# A nanobody against a Vibrio sigma-54 modulation protein

A phenylalanine on one strand of the target, the putative sigma-54 modulation protein of Vibrio caribbeanicus, offered an aromatic ring amid a mix of oily and polar side chains. A 122-residue nanobody was modelled against this surface, and a script chose swaps in it, each trial building on the running best. All structures and binding outcomes here came from computational prediction, and none was measured.

Target sequence: MKINITGKNIEVTSAIRTHIESKFKKLEKWQADIISCQTSFCEEPNKQKKFEAIITVPKGQLFASAVNDDLYIAVNEVEQKLERQLNKLRHKPEARRTDKPELFEETE

Starting nanobody: QVQLVESGGGLVQAGGSLRLSCAASGSSLRLLAVGWYRQAPGKQRELVAVIYSNGNTAYADSVEGRSTISSDNAKNTVYLQLSSLKPEDTAVYYCNALLADRRGSSLYYTYWGQGTQVTVSS

Numbering runs sequentially along each chain, not by an antibody scheme. The starting binder used its framework and all three binding loops, CDR1, CDR2 and CDR3. Its Leu32, Leu98, Ala100 and Tyr108 gathered around target Phe63, while its Tyr52 and Asn56 hydrogen-bonded to neighbouring strands.

Trial 1. In silico, swapping alanine 33 to serine in CDR1 sent affinity far below that of the running best. Binder Ala33 had only grazed target Gln61, and the variant could not be placed reliably. So slight a contact did not explain the loss.

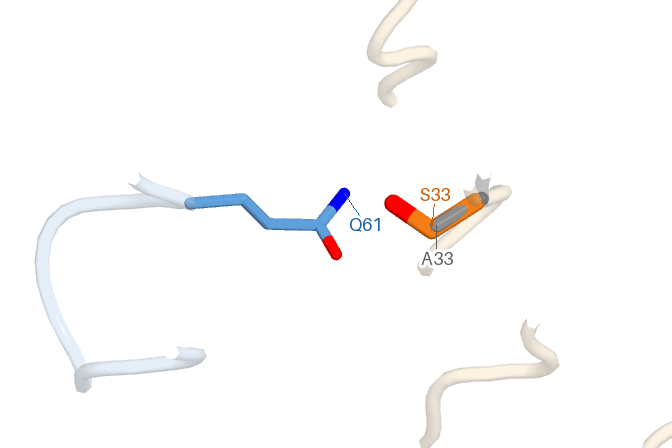
Alanine 33 to serine near target Gln61, with the variant laid onto the earlier pose, the old side chain gray, the new one orange and the target blue. These views use one predicted model apiece and draw its polar contacts as dashes; only those that persist from model to model count as bonds in the text.

Trial 2. Between the running best and a variant taking tyrosine 108 to leucine in CDR3, the better predicted binder was the running best, by far. The tyrosine had rested on target Phe63 and Gln85, hydrogen-bonding to the latter. Leucine kept target Phe63 but lost Gln85, and joined binder Thr110 against target Phe104.

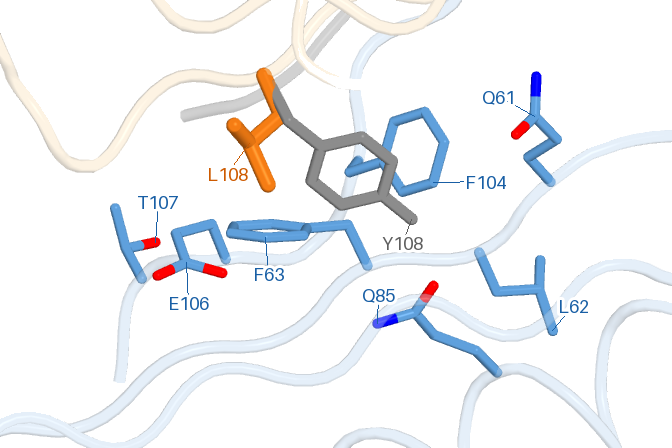
Tyrosine 108 to leucine, with target Phe63, Gln85 and Phe104.

Trial 3. Against the target, the serine 106 to aspartate variant was predicted to perform on par with the running best. This CDR3 serine had brushed target Glu105, whereas aspartate formed a hydrogen bond to target Ser65 and a salt bridge to Lys81. The cost of stripping water from the charges may have offset those gains, and the swap was not kept.

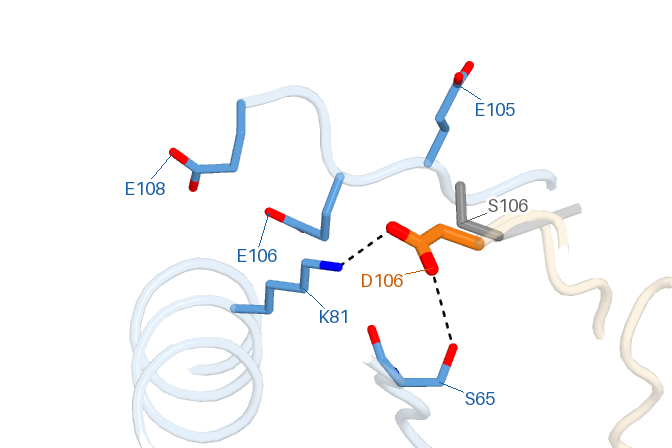
Serine 106 to aspartate, with target Ser65, Lys81 and Glu105.

Trial 4. With glycine 35 to glutamine in CDR1, plus tyrosine 108 to tryptophan and tyrosine 109 to proline in CDR3, the modelled association deteriorated sharply. The binder took a different pose. Its Gln35 met target Ile54, its Trp108 lay along target Gln61 to Phe63 without the bond to Gln85, and its position 109 still had no lasting contact. No single swap could be blamed.

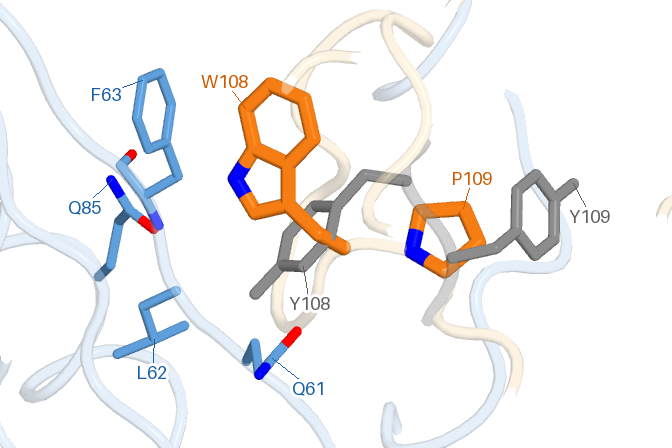
Tyrosine 108 to tryptophan and tyrosine 109 to proline near target Gln61, Phe63 and Gln85, with the old binder laid onto the new pose.

Trial 5. Modelling tyrosine 52 to asparagine in CDR2, together with serine 106 to arginine and tyrosine 108 to isoleucine, suggested much poorer binding. No trustworthy pose emerged. Two rings that had each supplied packing and hydrogen bonding vanished at once, though their effect could not be separated from that of the added charge.

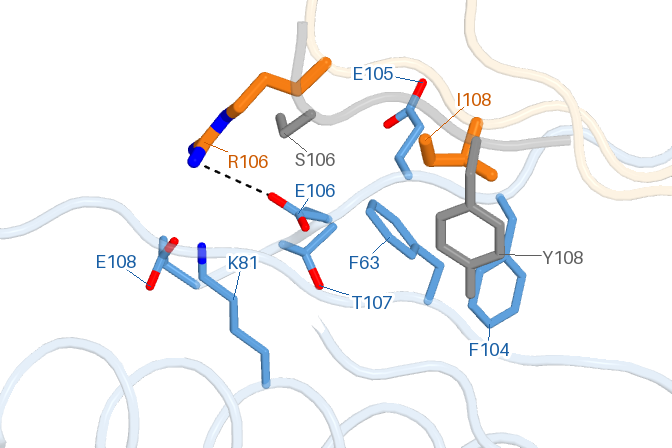
Tyrosine 108 to isoleucine and serine 106 to arginine, with target Phe63, Lys81 and Phe104.

Trial 6. Put simply, alanine 33 to aspartate was predicted to make the binder stick far less tightly. As with serine, the light touch on target Gln61 gave way to an uncertain pose. Both replacements were larger and more polar than alanine, so this position probably suited a small nonpolar side chain.

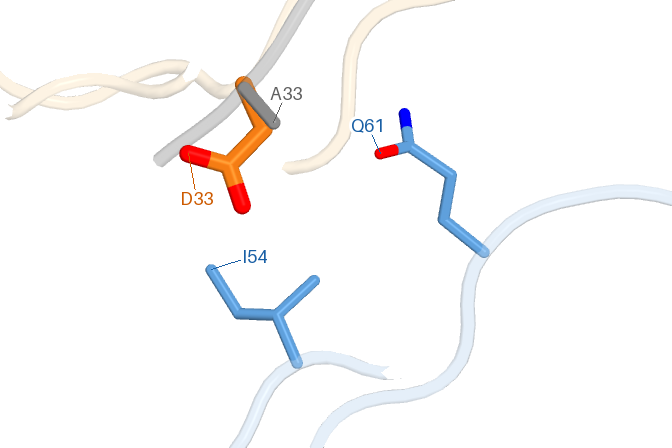
Alanine 33 to aspartate near target Ile54 and Gln61, with the variant laid onto the earlier pose.

Trial 7. With arginine 30 to glycine in CDR1, plus serine 106 to glycine and threonine 110 to valine in CDR3, computed affinity was on par with the running best. The salt bridge from binder Arg30 to target Glu52 disappeared. Meanwhile, binder Gly106 and Val110 made backbone hydrogen bonds with target Glu106 and Glu102 respectively, and the valine leaned on target Phe104. Gains and losses may have cancelled, and the starting design stayed.

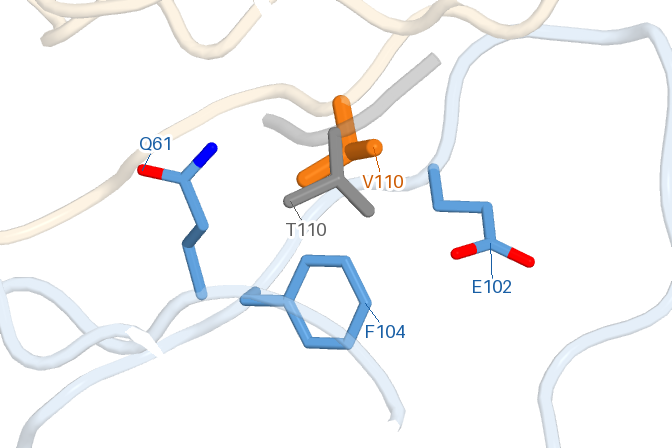
Threonine 110 to valine, with target Gln61, Glu102 and Phe104.

Trial 8. Of the running best and the leucine 98 to arginine variant, the running best was expected to bind much better. This CDR3 leucine had nestled among target Ile54, Gln61 and Phe63, and the variant found no convincing pose. A long, charged side chain was probably hard to bury in that largely oily patch.

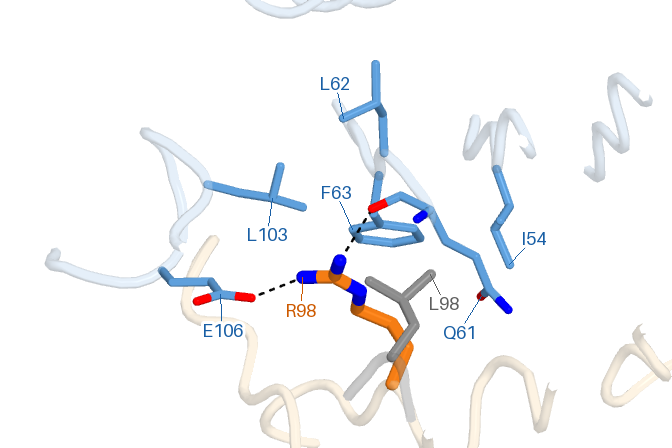
Leucine 98 to arginine, with target Ile54, Gln61 and Phe63.

Trial 9. Against the target, the valine 50 to threonine variant performed better in the prediction and became the running best. In CDR2, valine had scarcely reached target Thr56 and Gln61. Threonine, similar in shape but carrying a hydroxyl, hydrogen-bonded to that glutamine, which lost its contacts with binder Asn96 and Leu98. Binder Leu47 also gained a backbone bond to target Pro58. Adding a polar partner without extra bulk plausibly helped.

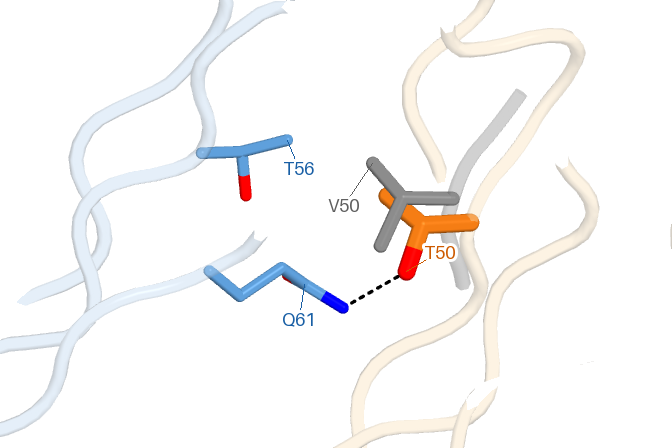
Valine 50 to threonine, with target Thr56 and Gln61.

Trial 10. With arginine 30 to leucine, the predicted association weakened. Arginine had paired with target Glu52 despite the nearby positive charge of target Lys50, while leucine found no stable partner. The salt bridge therefore seemed useful, and the accompanying swaps in trial 7 may have masked its loss.

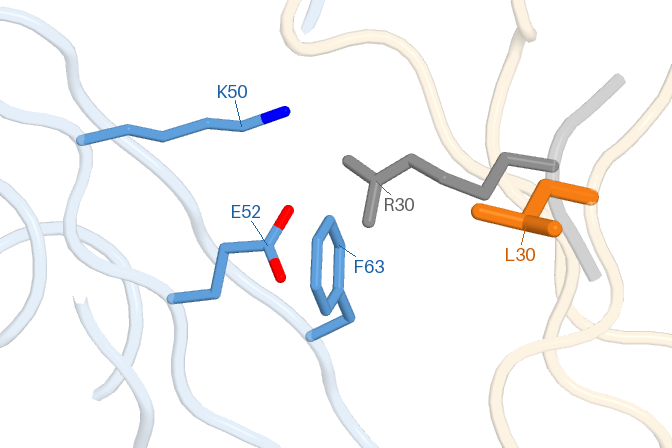
Arginine 30 to leucine, with target Lys50, Glu52 and Phe63.

Trial 11. Modelling serine 106 to tyrosine, leucine 107 to isoleucine and tyrosine 108 to phenylalanine suggested poorer binding. Binder Tyr106 settled against target Ser65 and Ala66, and binder Ile107 against target Glu105. Binder Phe108 still touched target Phe63 and Gln85 and gained Phe104, but lacked the hydroxyl for the old hydrogen bond. The effects of these CDR3 swaps could not be separated.

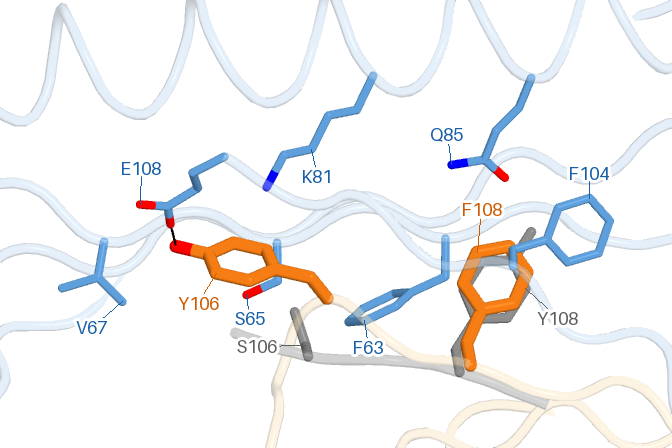
Tyrosine 108 to phenylalanine and serine 106 to tyrosine, with target Phe63, Ser65, Gln85 and Phe104.

Trial 12. In plain terms, tyrosine 52 to isoleucine greatly loosened the binder's predicted grip. Tyrosine had laid its ring against target Gln38 and Ile54 while hydrogen-bonding to target Ser36 and Thr56. Isoleucine preserved the packing but neither bond, and new hydrogen bonds elsewhere did not compensate. Oily contact alone appeared insufficient here.

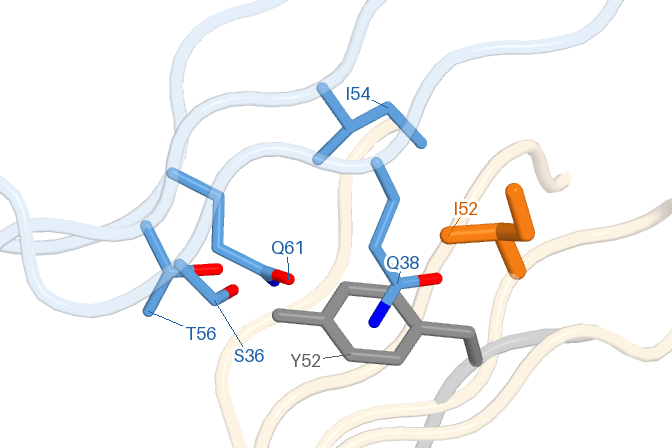
Tyrosine 52 to isoleucine, with target Ser36, Gln38, Ile54 and Thr56.

Trial 13. In silico, the tyrosine 52 to histidine variant's affinity declined steeply relative to the running best. Histidine retained only the packing against target Ile54, and binder Thr50 lost its bond to target Gln61. Although aromatic and polar, the smaller ring probably could not reach the target's two hydroxyls.

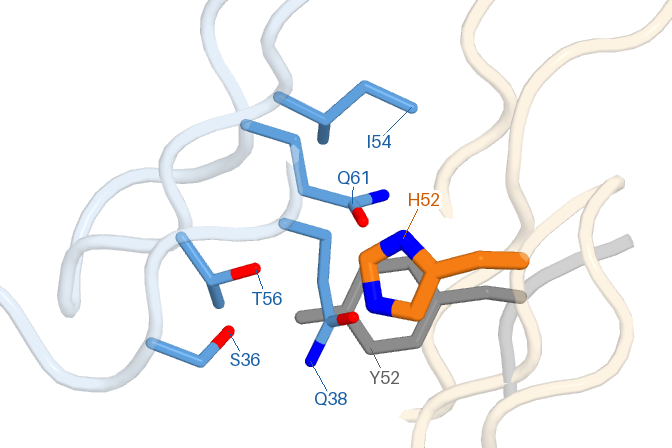
Tyrosine 52 to histidine, with target Ser36, Ile54, Thr56 and Gln61.

Trial 14. Between the running best and the tyrosine 52 to asparagine variant, the prediction strongly favored the running best. Asparagine merely skimmed target Gln38 and Ile54. Taken together, the replacements implied that this position needed both a broad ring for packing and a hydrogen-bonding group at its far end.

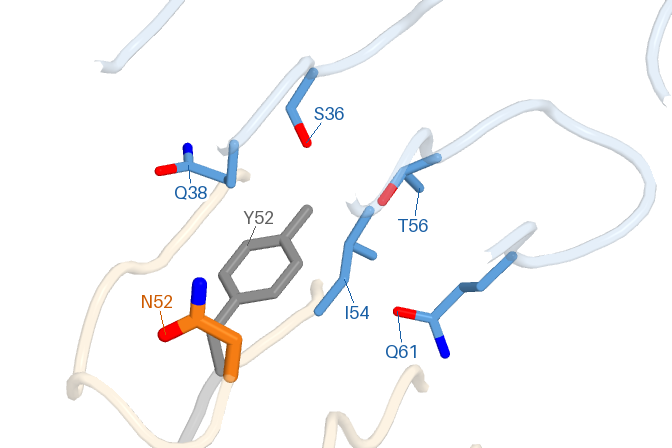
Tyrosine 52 to asparagine, with target Ser36, Gln38, Ile54 and Thr56.

Trial 15. Against the target, the asparagine 56 to valine variant was predicted to perform worse than the running best. The CDR2 asparagine had hydrogen-bonded to target Gln38, which valine hardly touched. Losing the amide likely mattered, even though binder Tyr37 gained a bond to the backbone of target Gly60.

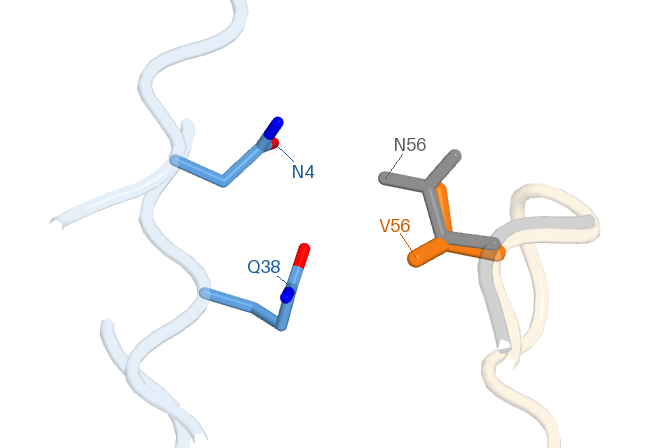
Asparagine 56 to valine, with target Asn4 and Gln38.

Trial 16. With tyrosine 108 to asparagine, the modelled association improved, and the variant became the running best. Asparagine gave up target Leu62 and Gln85 and sat against Phe63 and Phe104. Leucine had touched the same pair in trial 2, before binder Thr50 was present, and fared far worse, so these contacts did not explain the gain.

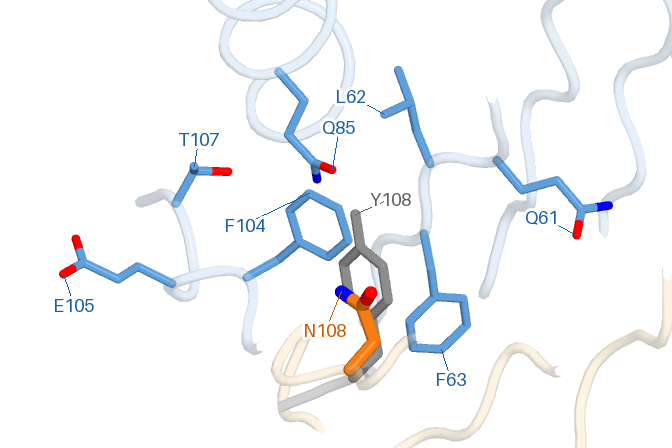
Tyrosine 108 to asparagine, with target Leu62, Phe63, Gln85 and Phe104.

Trial 17. Modelling alanine 33 to serine, serine 106 to aspartate and asparagine 108 to tyrosine suggested far poorer binding. In an altered pose, binder Asp106 lost the serine's bond to the backbone of target Ser65 and lay against target Glu106. Binder Tyr108 engaged target Phe63, Phe104 and Glu106. The swap at position 33 was the likeliest cause, having been harmful alone in trial 1.

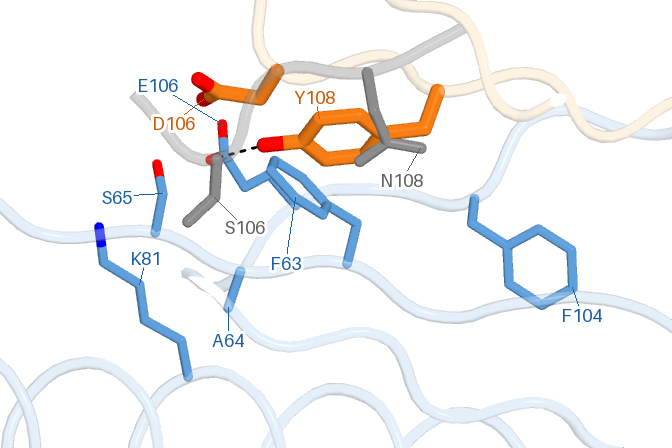
Asparagine 108 to tyrosine and serine 106 to aspartate, with target Phe63, Ser65, Phe104 and Glu106.

Trial 18. Put simply, threonine 50 to serine was expected to make the binder stick much less tightly. Serine kept a hydroxyl yet lost the hydrogen bond to target Gln61, and binder Leu47 lost its backbone bond to target Pro58. Since valine also trailed threonine, the position seemed to need both the hydroxyl and a branch to orient it.

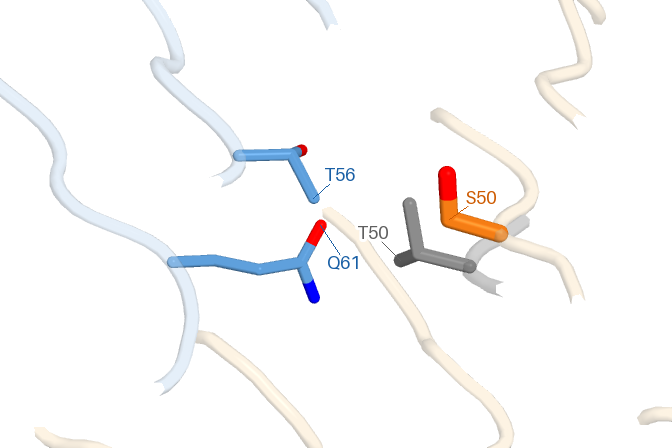
Threonine 50 to serine, with target Thr56 and Gln61.

Trial 19. With asparagine 96 to glycine, serine 106 to aspartate and asparagine 108 to tyrosine, all in CDR3, computed affinity improved over the running best, and the swaps were kept. Binder Asp106 formed a salt bridge with target Lys81, and binder Tyr108 regained target Leu62 and Gln85. Binder Gly96 made no lasting contact, but Leu98 returned to target Gln61. Glycine may have made room or relaxed the loop, though it was never tested alone.

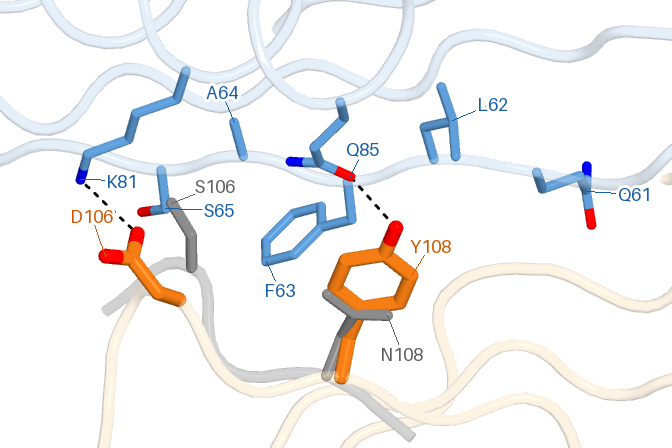
Asparagine 108 to tyrosine and serine 106 to aspartate, with target Leu62, Phe63, Lys81 and Gln85.

That variant was the overall best, predicted to bind far better than the start and with a confidently modelled interface. It carried valine 50 to threonine, asparagine 96 to glycine and serine 106 to aspartate, with position 108 back at tyrosine.

Final nanobody: QVQLVESGGGLVQAGGSLRLSCAASGSSLRLLAVGWYRQAPGKQRELVATIYSNGNTAYADSVEGRSTISSDNAKNTVYLQLSSLKPEDTAVYYCGALLADRRGSDLYYTYWGQGTQVTVSS

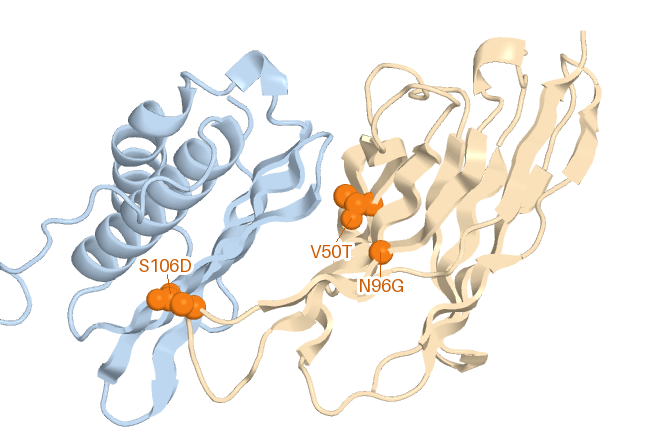
The final complex, with the target pale blue, the binder pale orange and side chains that differ from the start as orange spheres.

The predictions favored a binder that covered target Ile54 and Phe63 with nonpolar side chains, here Leu32, Leu98 and Ala100, and surrounded them with well-placed polar groups. In CDR2, they preferred a tyrosine at 52 reaching target Ser36 and Thr56, a threonine at 50 for target Gln61, and an asparagine at 56 for target Gln38. Binder Arg30 appeared useful opposite target Glu52, while binder Asp106 opposite target Lys81 was neutral alone and part of a gain only alongside other swaps. Binder position 108 accepted tyrosine or asparagine against target Phe63, depending on context.

On the binder, the predictions disfavored larger polar residues at 33, arginine at 98, leucine at 30 or 108, serine at 50, valine at 56 and shorter side chains at 52. They rewarded side chains whose shape and polarity both fitted, and extra contacts alone were no assurance of a gain.